The target is a cyclic nucleotide-binding domain-containing protein, possibly just one domain of it: MKELIDNLCQLTVKRQIHWDTIDNLNIHGMPYSQQFQHILPDKSFFAKSGDRIFIVLYGEVRDFIRLQTVKHYFLQELIGDDIHKVNASEHDIIKLHTIITIT

The starting design is a 93-residue minibinder: NSFEERLEQRITEILRKVISSFNVSNFTDKHYNIIFKEAKKRMLKKAKKRIKAHGGKISLKELLRELAIPIADTVMELFAEQGAIADAEEAAQ

Co-folded model of the target and the binder:
Amino acid sequence: MKELIDNLCQLTVKRQIHWDTIDNLNIHGMPYSQQFQHILPDKSFFAKSGDRIFIVLYGEVRDFIRLQTVKHYFLQELIGDDIHKVNASEHDIIKLHTIITIT
Amino acid sequence: NSFEERLEQRITEILRKVISSFNVSNFTDKHYNIIFKEAKKRMLKKAKKRIKAHGGKISLKELLRELAIPIADTVMELFAEQGAIADAEEAAQ
Repeated sequence: MKELIDNLCQLTVKRQIHWDTIDNLNIHGMPYSQQFQHILPDKSFFAKSGDRIFIVLYGEVRDFIRLQTVKHYFLQELIGDDIHKVNASEHDIIKLHTIITIT
Repeated sequence: NSFEERLEQRITEILRKVISSFNVSNFTDKHYNIIFKEAKKRMLKKAKKRIKAHGGKISLKELLRELAIPIADTVMELFAEQGAIADAEEAAQ
């Protein structure tokens, strides 16, 4: 999984893969962004790579007990109509997300 | 604005955006400020090296793309370093 993420980072920097916000991603005829309450659509991205779609989700949940915002990062892969969670470290997903937002 | 001024402004904007995306519960403003100042210093040095390597013939947009991985690596490294310091400070209380 680290190799996949390193490859996505390289493709992103080289402009060989294009990321768009999930506002423009429709799955089963529905905007994917509408299926989440805590995901920030303008900070979550998808990219097509061959017959795969990669989805980087960014979410924020306010923890009212600790008075802090908890941030969550997920990497998903859409193959055909099926969405699969990519089992990668949060560190690697944060790095990919950061690179996407910089470029 | 000169190329150098625009570069510094863009690096500052990027670093503030990237650093604000992290939330470390035992950090104070001092920890975040150290990360920002050191990251900016390191990235300006790396930018100068990249400009020189291109013979001064690189657009700001292309330069920032080349710096994207170094920016991410530098910020995450500095967070790990300050995290160890903050953990030690917390344990000493």

The site is mostly helical. Target I94, T98, I99 and I102 form a largely nonpolar surface with nearby C9 and V13, alongside H91, positively charged K95 and R15, and a strand bearing K71 and Y73. The binder meets it with helix 1, the following loop and helix 3. All structures and outcomes here are computed, so experiments could tell a different story.

The first variant, A68G+D73S, changes two residues in binder helix 3: A68 rests against target I102, and D73 forms a salt bridge with target K95. It is a far poorer predicted binder than the start, with no reliable placement on the target. Lost packing, a lost charge pair and glycine's loosening of the helix could all contribute.

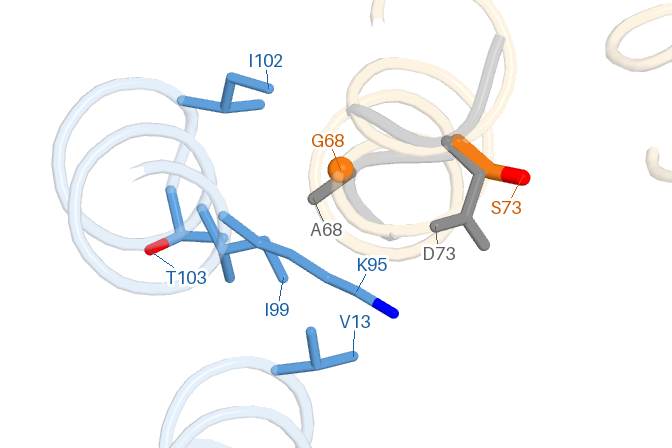
A68G+D73S is laid onto the earlier pose near target K95 and I102, with old side chains gray, new ones orange and target residues blue. Here and below, any dashes link polar atoms that lie close in one sampled model; the description keeps to bonds found in a majority of the models.

Binder I69 sits against target V13 and I99. Replacing it through I69Q gives a poorer predicted binder that finds no dependable position. A polar amide is probably ill suited to these hydrocarbon neighbors.

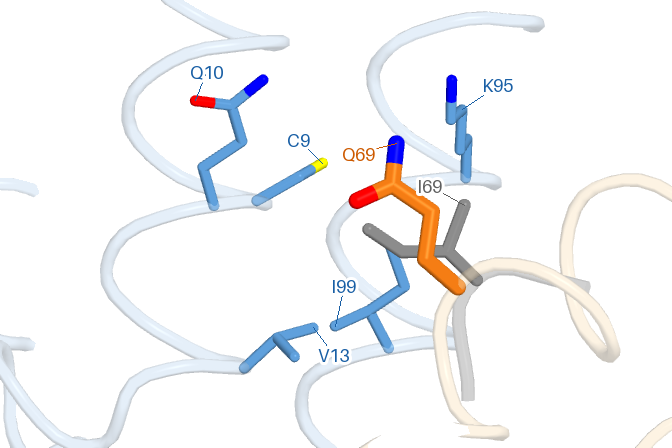
I69Q is shown with target C9, V13 and I99.

R65A+D73P removes the binder arginine lying against like-charged target R15, along with the partner of target K95. Predicted binding is far poorer, and the docking is uncertain. Any relief of repulsion is probably outweighed by losing the salt bridge and putting proline inside a helix.

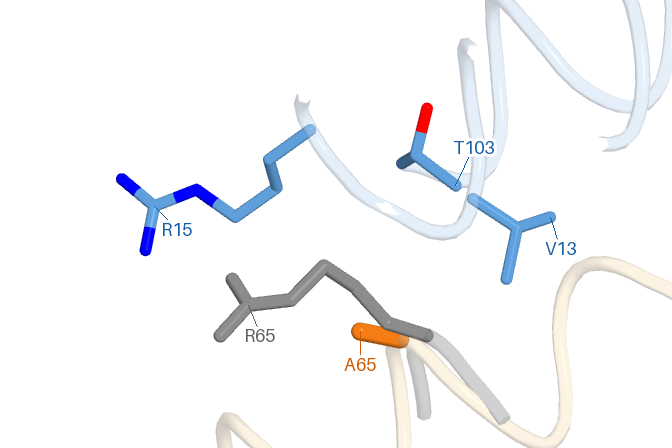
R65A is overlaid on the earlier pose beside target V13, R15 and T103.

In K17S+M76Y, the old helix 1 lysine only grazes target T101, while the helix 3 methionine covers target H91, I94 and K95. The variant is a comparable predicted binder, so the start remains the running best. Binder Y76 hydrogen bonds to the backbone of target H91 and K95, binder S21 switches from target K71 to Y73, and binder V18 leaves target I102. Gains and losses may cancel.

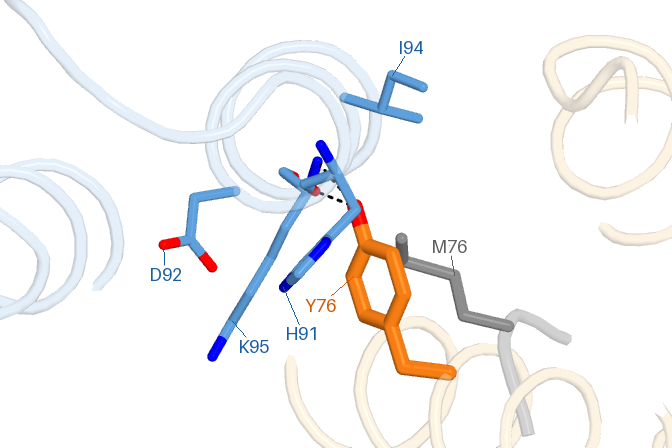
M76Y appears with target H91, I94 and K95.

A72R replaces a small helix 3 residue tucked against target T98 and I99. This is a far poorer predicted binder, and no convincing complex forms. There is probably too little room for a long, charged side chain.

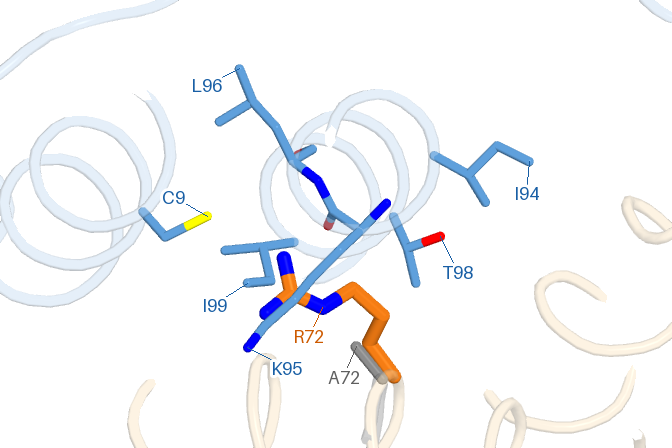
A72R is laid onto the earlier pose among target K95, T98 and I99.

D73Q alters only the binder's salt-bridge partner for target K95. The result is a poorer predicted binder whose placement is uncertain. Glutamine can still hydrogen bond, which suggests that the negative charge itself matters.

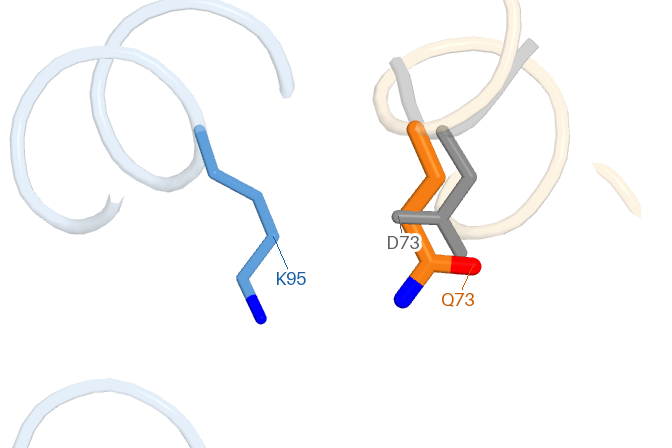
D73Q is shown beside target K95.

N23Q+I69M changes a binder loop residue that brushes target T69 and K71, plus the isoleucine on target V13 and I99. Predicted binding is essentially unchanged, and neither replacement is kept. Binder Q23 stays in light contact, while M69 reaches target C9 and K95 as well as V13 and I99. Methionine apparently preserves the nonpolar bulk needed here.

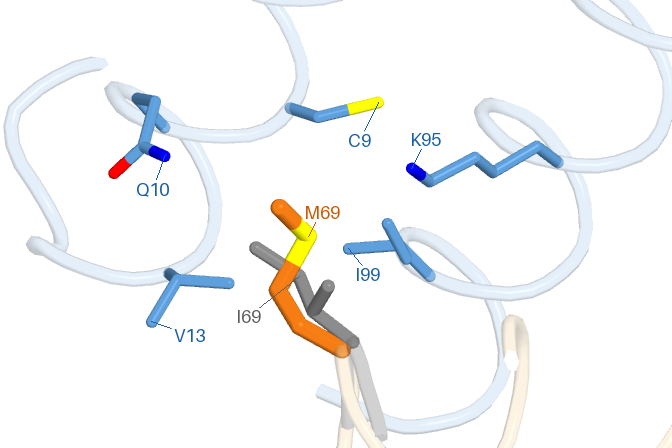
I69M appears with target C9, V13, K95 and I99.

D73F puts an aromatic ring in place of the aspartate paired with target K95. It is a far poorer predicted binder, without a settled pose. The charge is lost, as with glutamine, and a bulky nonpolar group may add a further penalty.

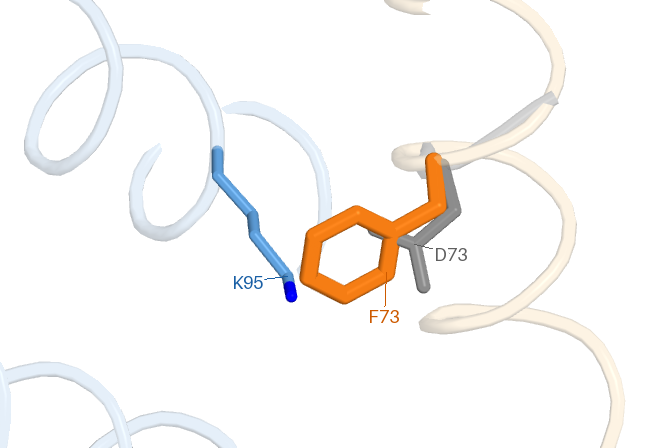
D73F is overlaid on the earlier pose next to target K95.

With A72D, the alanine against target T98 and I99 becomes an acid. Predicted binding is far poorer, and the binder cannot be placed with confidence. Since both charges fail here, crowding or the cost of burying a charge is a likelier cause than its sign.

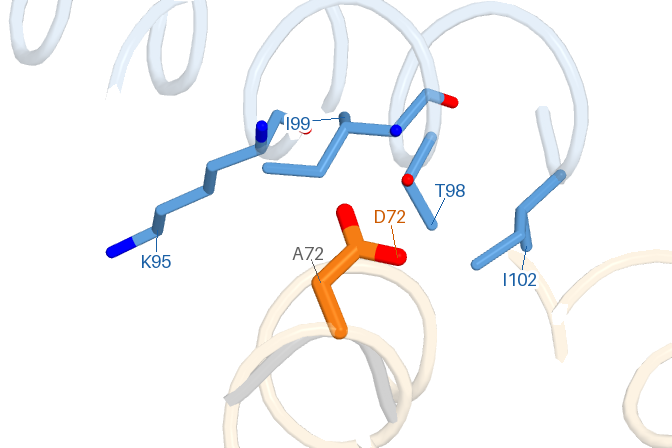
A72D is laid onto the earlier pose near target K95, T98 and I99.

R65H replaces the arginine alongside target R15. The variant is neither a better nor a poorer predicted binder and is set aside. Binder H65 lies against target R15 and hydrogen bonds to it, and binder E62 gains a salt bridge to the same residue. These contacts look favorable and do not explain the flat result.

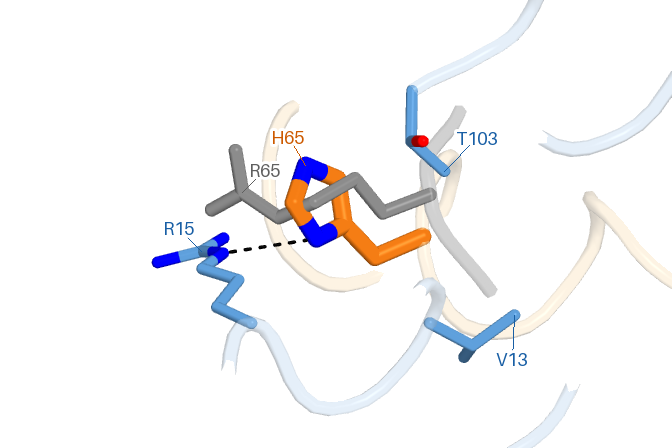
R65H is shown with target V13, R15 and T103.

A68W+I69T enlarges the residue on target I102 and shrinks its neighbor on target V13 and I99. Together they make a far poorer predicted binder with no trustworthy docking. Tryptophan may not fit, threonine may be too small and polar, or both.

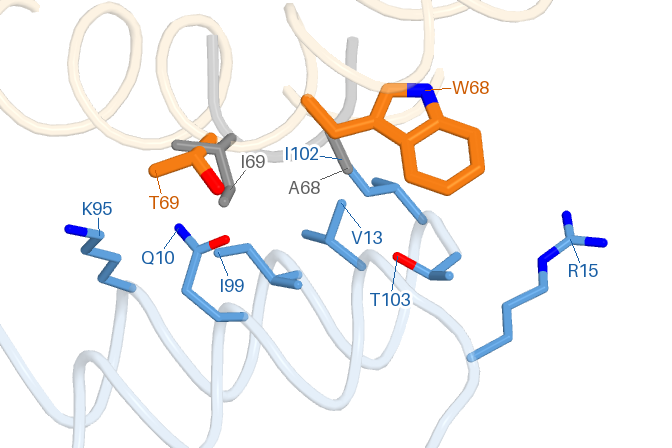
A68W+I69T appears with target V13, I99 and I102.

S21G removes the side chain from a helix 1 residue that makes a backbone hydrogen bond with target K71. Predicted binding holds level, and the start is still the running best. Binder G21 makes a backbone hydrogen bond with target Y73 instead, so the serine side chain seems dispensable in this setting.

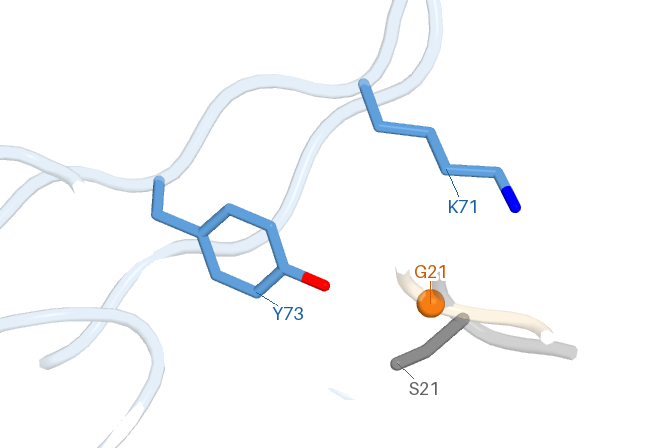
S21G is shown beside target K71 and Y73.

K17D+N23Q reverses the charge of the lysine skimming target T101 and lengthens the loop residue near target T69 and K71. This is a far better predicted binder and becomes the running best. Binder D17 forms a salt bridge with target K71, while binder Q23 lightly touches target T69, V70 and K71. Binder S20 now hydrogen bonds to target K71, and S21 moves to target Y73, although binder V18 and M76 lose contact with target I102 and I94, respectively. The new charge pair is the likeliest cause, since N23Q brought no gain alongside I69M, but neither replacement is tested alone.

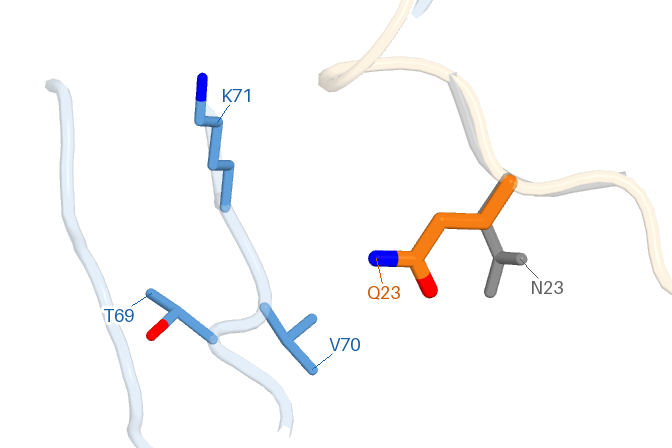
N23Q is shown with target T69, V70 and K71, with the old binder laid onto the new pose.

On that background, D17H+I69V changes the partner of target K71 and the isoleucine now touching target C9, V13 and I99. The pair yields a far poorer predicted binder. Binder H17 has no lasting contact, and V69 reaches only target I99. Either the missing salt bridge or the thinner packing could be responsible.

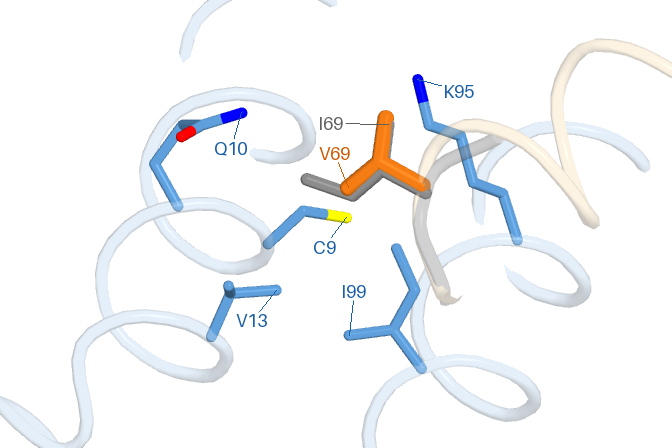
I69V appears with target C9, V13 and I99.

E13F+D29E alters residues in binder helices 1 and 2 that make no consistent contact with the target. It is an equivalent predicted binder and is not carried forward. Neither new side chain engages the target, which probably explains the indifference, though binder R65 loses a contact with target V13.

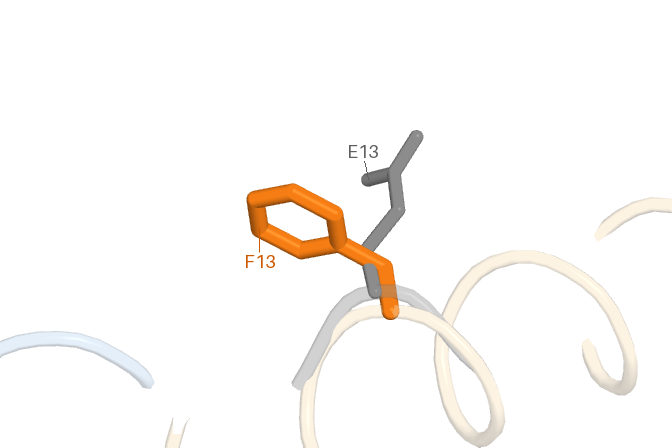
E13F is shown with no target residue near enough to draw.

I69G strips away the side chain lying on target C9, V13 and I99. The variant is a far poorer predicted binder and has no well-defined pose. Glycine presumably leaves a hole in the interface and may also destabilize helix 3.

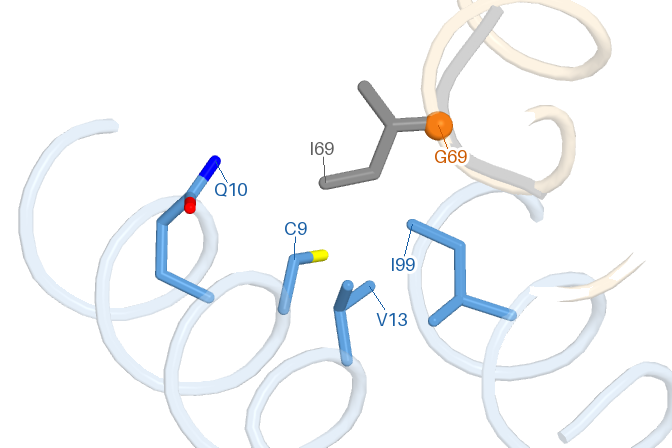
I69G is shown with target C9, V13 and I99.

F79V shrinks a helix 3 residue that has no persistent contact with the target. It is a better predicted binder and takes over as the running best. Binder V79 just grazes target H91, and binder Q23 gains a hydrogen bond to the backbone of target K71. Removing the ring may let the loop settle against the target strand, which would be an indirect effect.

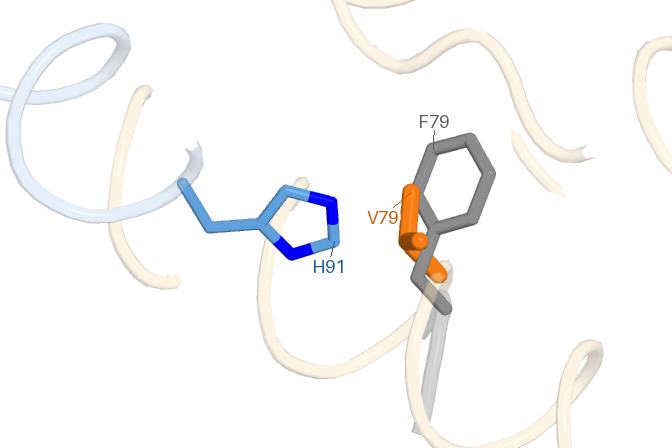
F79V appears beside target H91.

Q23M+E62D changes two polar binder residues. Q23 hydrogen bonds to the backbone of target T69 and K71 and lies against V70 and K71, while E62 now pairs with target R15. The outcome is a poorer predicted binder. Binder M23 only brushes target Q68 and D62 holds no contact, while binder S21 and A72 lose their packing against target Y73 and K95, respectively. Methionine lacks the amide for those hydrogen bonds and aspartate may be too short, but their effects cannot be separated.

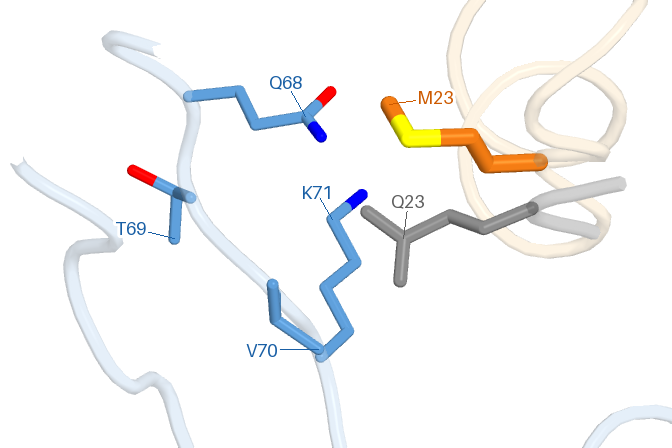
Q23M is shown with target Q68, T69, V70 and K71.

The best design overall is K17D+N23Q+F79V, a far better predicted binder than the start: NSFEERLEQRITEILRDVISSFQVSNFTDKHYNIIFKEAKKRMLKKAKKRIKAHGGKISLKELLRELAIPIADTVMELVAEQGAIADAEEAAQ

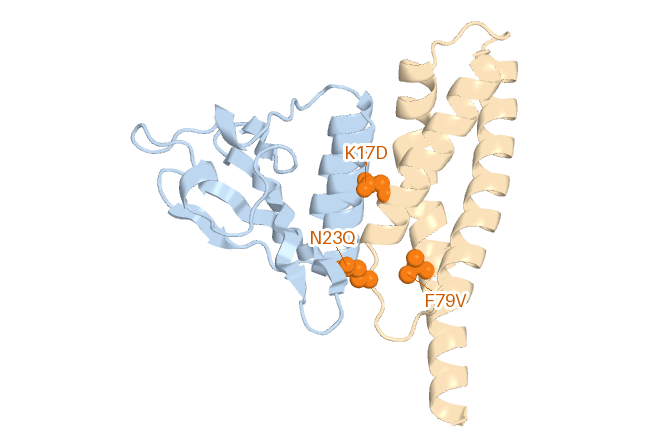
The final complex shows the target in pale blue and the binder in pale orange, with side chains that differ from the start as orange spheres.

The predictions favor a close-fitting nonpolar center. Binder position 69 needs a sizeable hydrophobic side chain against target C9, V13 and I99: isoleucine serves, and methionine appears tolerated. Alanine suits binder position 72 and probably 68, though 68 is only changed in pairs. Binder I14, V18, F22, I71 and M76 complete the packing along the target helix from H91 to I102, with their preferences largely untested.

Around that center, the predictions favor acids facing the target's positive charges, most clearly binder D73 at target K95 and more tentatively binder E62 at target R15. Binder D17 arrives with the largest gain, although its salt bridge to target K71 is not among the final design's steady contacts. There the target strand is held by hydrogen bonds from binder S20, S21 and Q23, and valine is preferred to phenylalanine at binder position 79. The changes to avoid in the binder are charge at 72, small or polar residues at 69, loss of the acid at 73 and, probably, glycine or proline within the binding face of helix 3.